Binder design notes: an antibody Fv against the iron-only hydrogenase system regulator

The target was the bacterial iron-only hydrogenase system regulator.

Target sequence: MNRRIGVIGIVIEEPRLVSEKVNAIISQHGDIVLGRMGIPRPEYQVGVVSLIIEGTTDEIGSLTGRLGNIPGVTVKSALTTKTLQKEQDHD

Starting Fv, numbered sequentially along each chain: VH: EVQLQESGAELMKPGASVKISCKATGYNITNYSMEWIKQRPGHSLEWIGEIDLSIRMIYYNEKVKGKVTFTADASSNTAYMQLSSLTSEDSAVYYCARWLGDLDYWGQGTTLTVSS VL: DIELTQSPATLSVTPGDSVSLSCRASQSVREFLHWYQQKSHESPRLLIKYASERMSGIPSRFSGSGSGTDFTLSINSVETEDFGVYFCQQLSKDSSTFGGGTKLDIK

Predicted starting complex, target first:
């Protein structure tokens, strides 16, 4: 399977209500998460999380799909336009 | 294995401050939330608050406003709860707890006794 | 604050009986209601999250139902290990409360 690399932005409305579910889904995809940053916006009661990821299209789709199914969670990604291949698959 | 280990029992005088620790092993506290819960003998559970290090938010029960402070130290993987201006009403068992997916984890409880 | 009223305060049963424990919220908490069990001298244990989702390792004789303001924890065919105190907890955007508990005792 070919890999893609990029970022996933996650905006969480009502983070206290859904944060456990968000974090559980991210933990279940820990193999594709290279980095993570969260920034508080307590004045709006909104959570903002950025993930640096590298994984197959299926793994990334599972992560974004499961997160996006949570009410009040918005997920957007910016990924390489082509799948990455290991050096032996160069074309 | 995930474990939450709280600091030992405390005997304090009224007006003092105390800091209860909750050391986590088996996971990184910066990726999850943690709740703090009080239980006085013969009483129900009382929610003190939650620290969500994954989004760096802190929530306190309004009844403890100004009495409780949550902090954490990522390098030691330890969460802390500080109680100030202690009174006899603060005598209780204090739990740190968190859950991930379908499993929950609790500290063993820290007994705080405030005596005049 | 959202108040949770648990009833009955004490419920005495014989093993094998089926029981229902009530938790009523003073205003809607949607599905954000959790059930805990606490046995004597132990930390609490989460049984049911989000009104109806059973945690890992919790026997299927435990089930949760309800939404909004009225919630029920059902135990089908109580076993001796089930005796203890049961608490409900609501989650709101910026706070939580626990109910007063229902003690499940052997008759």
């Amino acid at each position: 399977m070919n890999r893609r690399i990029g970022v996933i932005g996650i905006v969480i409305e009502e983070p206290r209500l859904v944060s456990e579910k968000v974090n559980a889904i991210i933990s279940q995809h820990g193999d594709i998460v290279l980095g993570r940053m969260g920034i508080p916006r307590p004045e709006y009661q909104v959570g903002v999380v950025s993930l640096i990821i590298e994984g197959t299209t299926d793994e990334i789709g599972s992560l974004t799909g499961r997160l996006g199914n949570i009410p009040g969670v918005t997920v957007k990604s910016a990924l390489t336009t082509k799948t990455l291949q290991k050096e032996q698959d160069h074309d | 294995e995930v474990q939450l280990q709280e600091s030992g029992a405390e005997l304090m005088k009224p007006g003092a401050s105390v800091k209860i620790s909750c050391k986590a092993t088996g996971y990184n506290i910066t990726n999850y939330s943690m709740e703090w819960i009080k239980q006085r003998p013969g009483h129900s559970l009382e929610w003190i608050g939650e620290i969500d290090l994954s989004i760096r938010m802190i929530y306190y029960n309004e009844k403890v406003k100004g009495k409780v402070t949550f902090t954490a130290d990522a390098s030691s993987n330890t969460a802390y709860m500080q109680l100030s201006s202690l009174t006899s009403e603060d005598s209780a068992v204090y739990y740190c707890a968190r859950w991930l997916g379908d499993l929950d984890y609790w500290g063993q409880g820290t007994t705080l006794t405030v005596s005049s | 604050d959202i108040e949770l009223t648990q009833s009955p305060a004490t419920l005495s049963v014989t093993p094998g009986d089926s029981v229902s424990l009530s938790c009523r919220a003073s205003q809607s908490v949607r599905e954000f209601l959790h059930w805990y069990q606490q046995k004597s001298h132990e930390s609490p244990r989460l049984l049911i999250k989000y009104a109806s989702e059973r945690m890992s390792g919790i026997p299927s004789r435990f089930s949760g139902s309800g939404s909004g303001t009225d919630f029920t924890l059902s135990i089908n065919s109580v076993e001796t290990e089930d005796f203890g105190v049961y608490f409900c907890q609501q989650l709101s955007k910026d706070s939580s409360t626990f109910g007063g508990g229902t003690k499940l005792d052997i008759k």

All structures and binding changes here were computed, and none was measured in the lab.

1. The first round combined VH N31E, S54A and Y59W. N31 had grazed target N23 and R36, S54 had lain near those and G38 and V49, and Y59 had rested against target R16. The model predicted improved binding, and this became the baseline. VH E31 hydrogen-bonded to target S27, A54 settled against target N23, and W59 covered target P15 as well as R16. VH D52 also gained a hydrogen bond to target N23. The broader ring plausibly suited the proline, though the three replacements could not be credited separately.

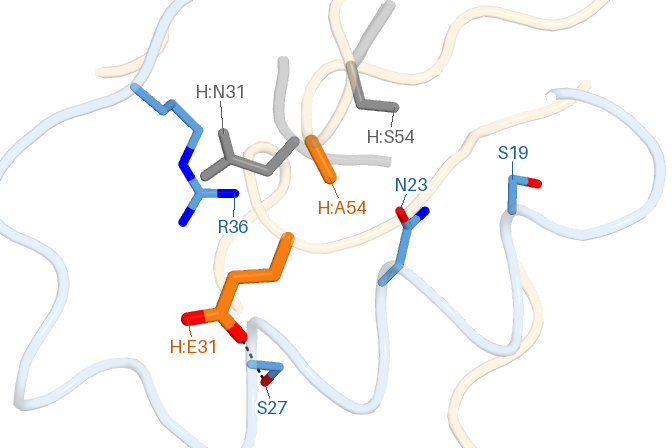
VH S54A and N31E near target S19, N23, S27 and R36, with old side chains gray, new ones orange and target residues blue. Throughout, dashed lines are the polar contacts of just the one model drawn; a bond that most other predictions lack is treated as absent in the text.

2. VH W59E replaced the CDR-H2 tryptophan lying against target P15 and R16. Versus the baseline, predicted binding was far weaker, so W59 stayed. The glutamate could not be placed reliably. Presumably a small, charged side chain was a poor substitute for a broad aromatic face.

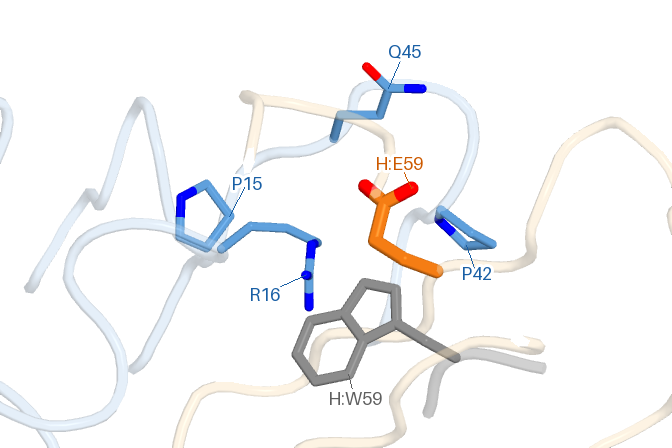
VH W59E with target P15, R16, P42 and Q45.

3. This round tried VH A54S, W59Y and L103H. A54 had contacted target N23, W59 had covered target P15 and R16, and L103 had made no consistent contact. Applied to the baseline, they yielded a looser predicted binder and were dropped. VH S54 hydrogen-bonded to target N23 while VH D52 switched to target S19. VH Y59 kept only target R16, H103 stayed clear, and VH E31 lost target S27. Reduced proline coverage and rearranged hydrogen bonds may both have hurt.

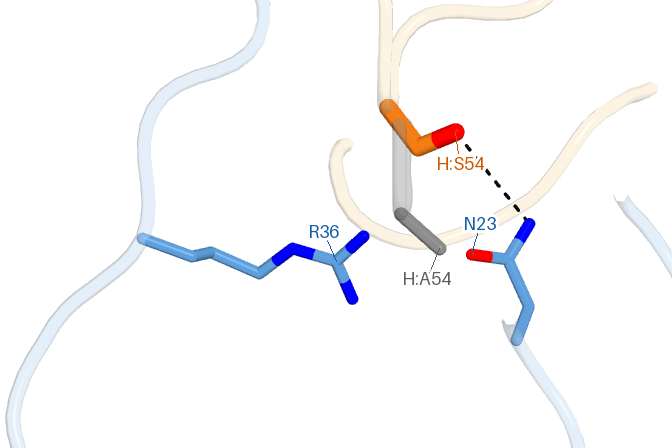
VH A54S with target N23 and R36.

4. VH S33Q and E35L came with VL S96T. S33 had brushed target N23, and the other two had brushed target R16. This variant was expected to bind less tightly than the baseline and was set aside. VL T96 hydrogen-bonded to target R16, but VH Q33 remained peripheral, L35 made no lasting contact, and VH E31 and A54 lost target S27 and N23, respectively. Those losses along the helix possibly outweighed the gains.

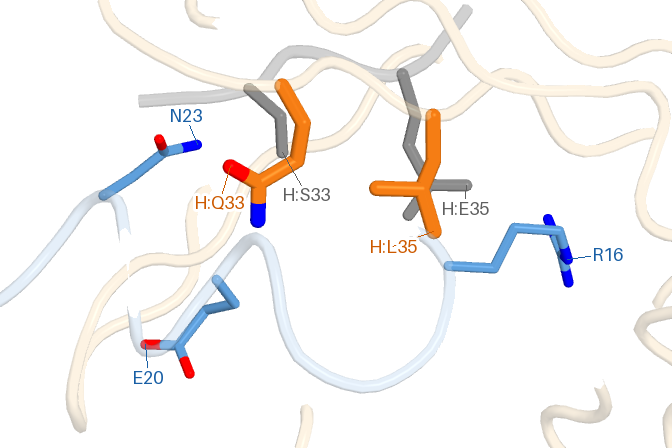
VH S33Q and E35L with target R16, E20 and N23.

5. Next came VH T30W and R56L with VL F32T. T30 had skimmed target R36, R56 had leaned on target G38, and F32 on target L17. With these in place, predicted binding fell, and the baseline stood. VH W30 made a backbone hydrogen bond to target R36, and L56 met target M37 and G38. However, VL T32 lost target L17, and VL R30 lost its salt bridge to target E14. Removing the ring may have loosened that side of the interface.

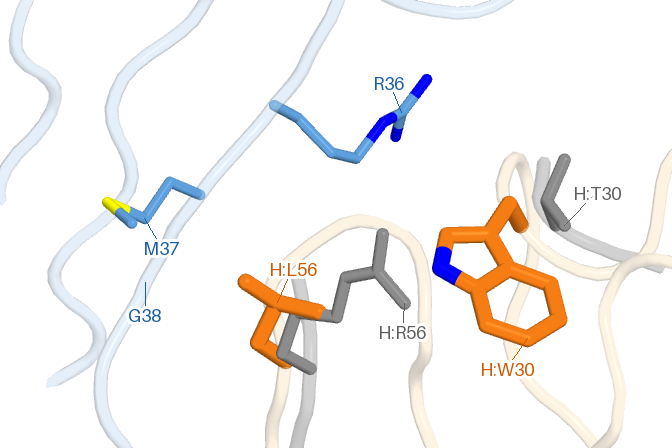
VH R56L and T30W with target R36, M37 and G38.

6. VL K93V changed a CDR-L3 lysine that had lain against target E14, L17 and Q45 and formed a salt bridge with E14. The model indicated improved binding, and V93 joined the baseline. Valine kept the same neighbors without the salt bridge. A compact nonpolar group probably filled the spot at less cost than a flexible lysine, whose charge is expensive to withdraw from water.

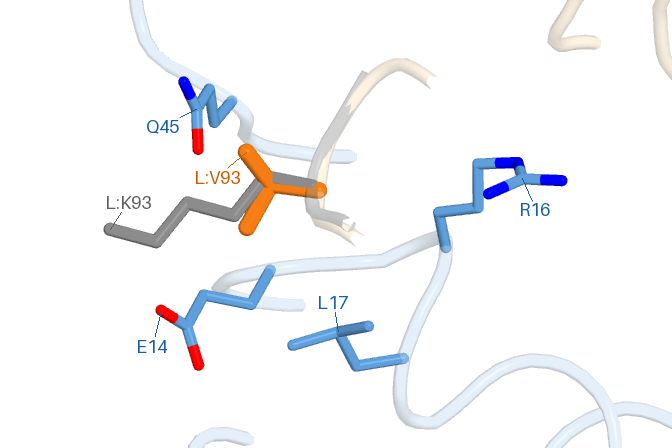
VL K93V with target E14, R16, L17 and Q45.

7. VH T30Q and R56S were combined with VL D94N. T30 and D94 had only grazed target R36 and R16, respectively, while R56 had bonded to the target R36 backbone and touched G38. Against the baseline, predicted binding was about equivalent, and nothing was adopted. VH Q30 made a backbone hydrogen bond to target R36, S56 bonded to the target G38 backbone, and VL N94 stayed marginal. Losses elsewhere, including VH M57 against target P40, may have offset these bonds.

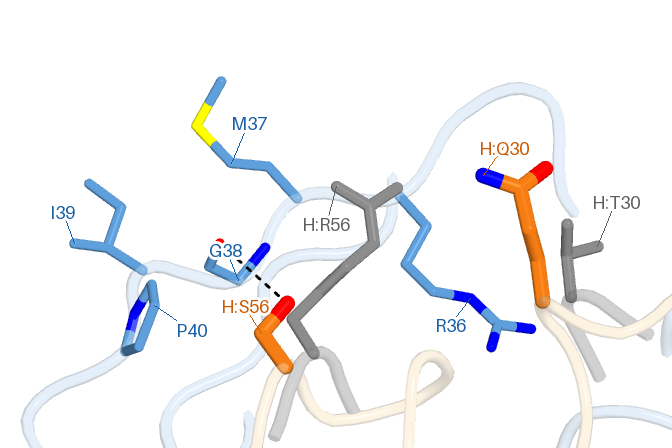
VH R56S and T30Q with target R36, M37, G38, I39 and P40.

8. VH M57L replaced a CDR-H2 methionine nestled against target P15 and P40. It yielded a looser binder in the prediction, so methionine stayed. Leucine kept both prolines and added target P42, but VH A54 lost target N23 and R36, and VH E31 no longer pressed against target S27. The branched side chain may have nudged these loops out of position.

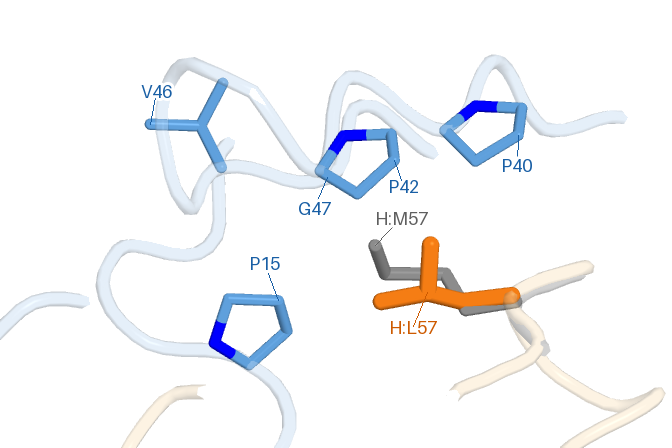
VH M57L with target P15, P40, P42, V46 and G47.

9. This round tried VH E31N and W59Y with VL V93K. E31 had bonded to target S27, W59 had covered target P15 and R16, and V93 had met target E14, L17 and Q45. The variant was expected to bind far less tightly than the baseline and was discarded. VH N31 bonded to target R36 instead, Y59 lost target P15, and VL K93 made only glancing contacts. VH M57 also lost target P15 and P40, suggesting that packing around the prolines was interdependent.

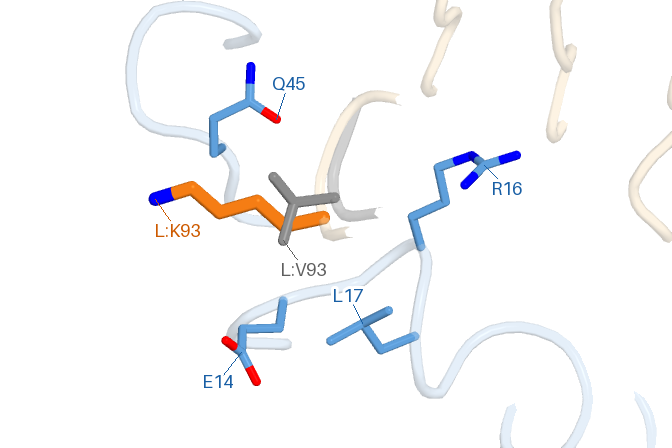
VL V93K with target E14, R16, L17 and Q45.

10. VH M57W put an indole where methionine had met target P15 and P40. With it in place, modelled binding fell, and M57 was retained. Tryptophan additionally reached target P42 and V46, yet VH E31 and A54 suffered the same losses as with leucine. This position seemed to need a flexible, unbranched chain, since extra local contact came at a cost elsewhere.

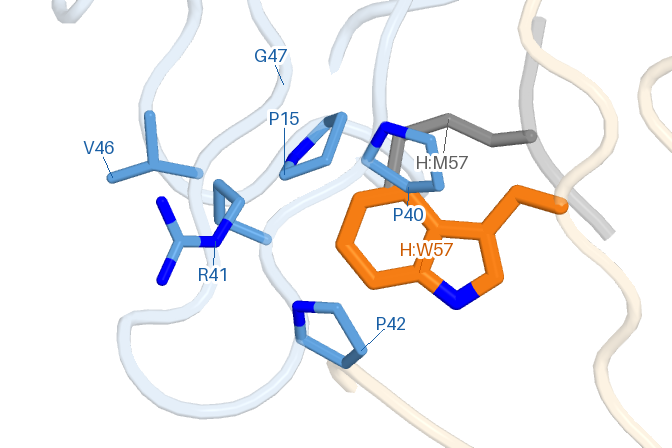
VH M57W with target P15, P40, R41, P42, V46 and G47.

11. VH D52N accompanied VL R30Y and V93F. D52 had hydrogen-bonded to target N23, R30 had paired with target E14, and V93 had touched target E14, L17 and Q45. The model indicated impaired binding, leaving the baseline unchanged. VH N52 kept the hydrogen bond, but VL Y30 had no stable contact, and F93 lay against target P42 and Q45. Leaving target E14 and L17 was a likely cost, although no replacement was isolated.

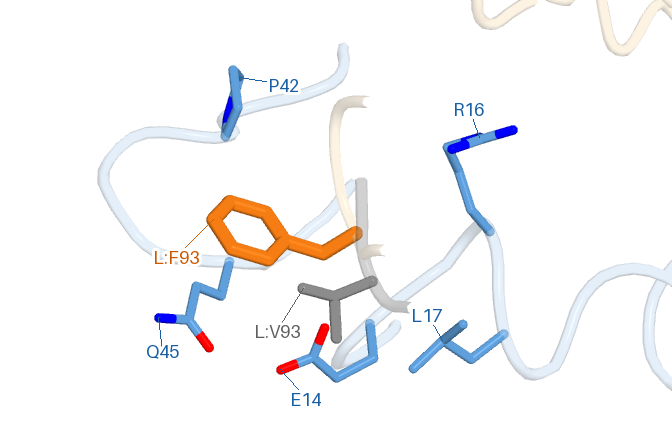
VL V93F with target E14, R16, L17, P42 and Q45.

12. VH R56Y was tried with VL R30K and L91N. R56 had engaged target R36 and G38, R30 had paired with target E14, and L91 had brushed target R16 and L17. Compared with the baseline, computed binding was weaker, and none was kept. VH Y56 spread along the target strand, bonding to the R36 and M37 backbone. However, VL K30 lost the salt bridge, N91 only grazed target R16, and VH W47 and A54 lost target R16 and N23, respectively. The tyrosine's wider footprint apparently did not compensate.

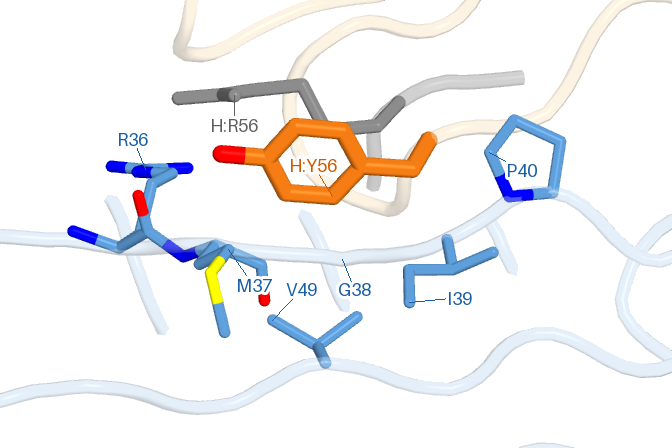
VH R56Y with target R36, M37, G38, I39, P40 and V49.

13. VH R56S and L100H came with VL F32Y. R56 had engaged target R36 and G38, L100 had lacked a regular partner, and F32 had rested on target L17. Applied to the baseline, they yielded a tighter predicted binder, and all were carried forward. VH S56 touched target M37, H100 skimmed target E20, and VL Y32 kept target L17, while VH E31 lost its hydrogen bond to target S27. These contacts did not explain the gain.

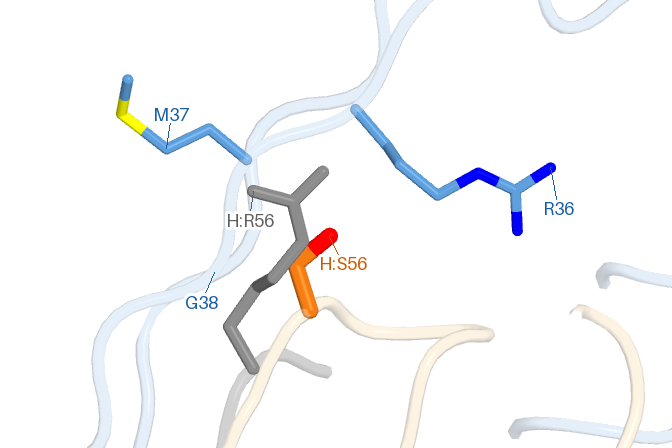
VH R56S with target R36, M37 and G38.

14. VH T30Q changed a CDR-H1 residue that had only brushed target R36. Taken alone, it was expected to leave binding about as tight as the baseline's, and T30 stayed. Glutamine made the same faint contact, as might be expected at the rim of an interface.

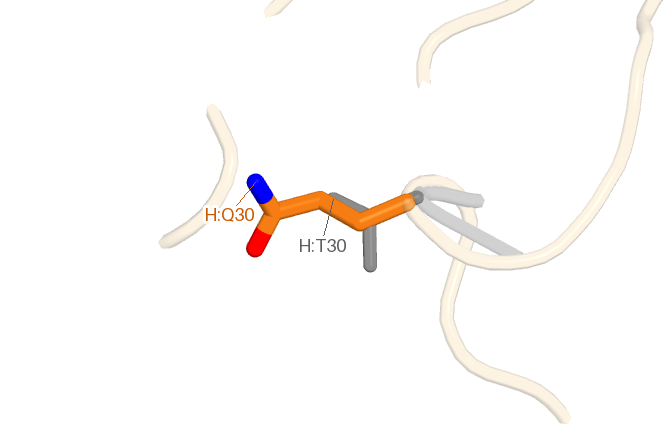
VH T30Q, with no target residue near enough to be drawn.

15. This round combined VH A54Q and W59S with VL S95D. A54 had touched target N23 and made a backbone hydrogen bond to R36, W59 had covered target P15, R16 and P40, and S95 had made a backbone hydrogen bond to target R16. With these in place, predicted binding fell sharply, and the baseline held. VH Q54 bonded to target N23 and reached I26, but S59 lost both target prolines and VL D95 lost the backbone bond. Removing the indole probably contributed, given round 2.

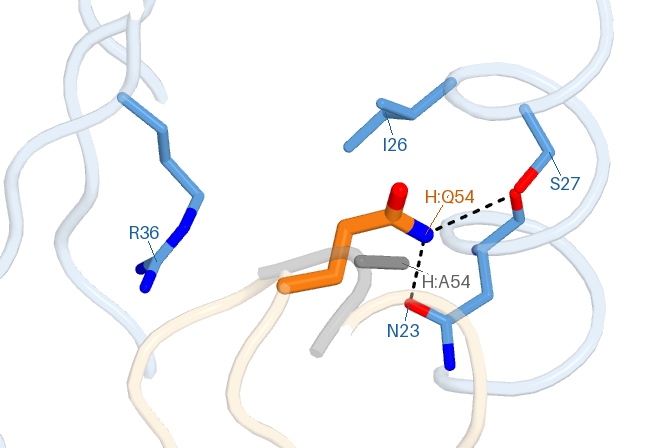
VH A54Q with target N23, I26, S27 and R36.

16. VH A54S and S56R were paired with VL M55L. A54 had engaged target N23 and R36, S56 had touched target M37, and M55 had made no consistent contact. The model indicated greatly impaired binding, so they were dropped. VH R56 reached target G38 and P40, while VL L55 stayed clear. As in round 3, VH S54 bonded to target N23 and VH D52 moved to target S19. Serine may have competed with aspartate for that partner, though it was never tested alone.

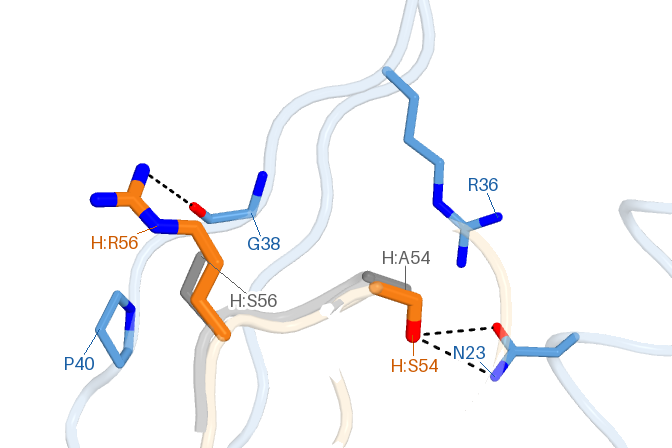
VH A54S and S56R with target N23, R36, G38 and P40, the old binder overlaid on the new pose.

The best design came from round 13 and was predicted to bind far better than the start, with a confidently modelled interface. It carried VH N31E, S54A, R56S, Y59W and L100H, plus VL F32Y and K93V.

Final sequence: VH: EVQLQESGAELMKPGASVKISCKATGYNITEYSMEWIKQRPGHSLEWIGEIDLAISMIWYNEKVKGKVTFTADASSNTAYMQLSSLTSEDSAVYYCARWHGDLDYWGQGTTLTVSS VL: DIELTQSPATLSVTPGDSVSLSCRASQSVREYLHWYQQKSHESPRLLIKYASERMSGIPSRFSGSGSGTDFTLSINSVETEDFGVYFCQQLSVDSSTFGGGTKLDIK

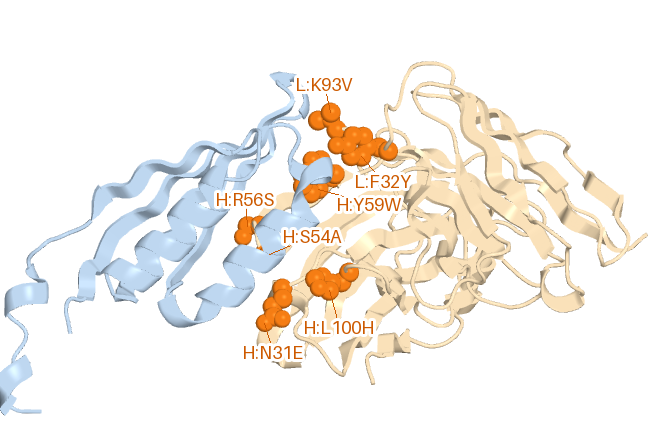
The whole final complex, with the target pale blue, the binder pale orange and side chains that differ from the start as orange spheres.

The predictions favored a CDR-H2 that covered target P15 and P40, using a large aromatic at VH 59 and flexible methionine at VH 57. They also favored compact, nonpolar valine at VL 93, beside target E14 and Q45. Single replacements supported each of these preferences.

Evidence from combined replacements was less direct. It favored small, nonpolar VH A54 and hydrogen-bonding VH D52 at target N23, VH E31 at target S27, and a small serine at VH 56. On VL, it favored R30 paired with target E14 and an aromatic at 32 over target L17. Target R16 was held by a salt bridge from VH E50, the rings of VH W47 and W59, and backbone hydrogen bonds from VL S92 and S95.

The predictions argued against small or acidic residues at VH 59, branched or bulky ones at VH 57 and, more tentatively, polar ones at VH 54. They did not reward extra local contacts that came with a loss of packing on target N23 and S27.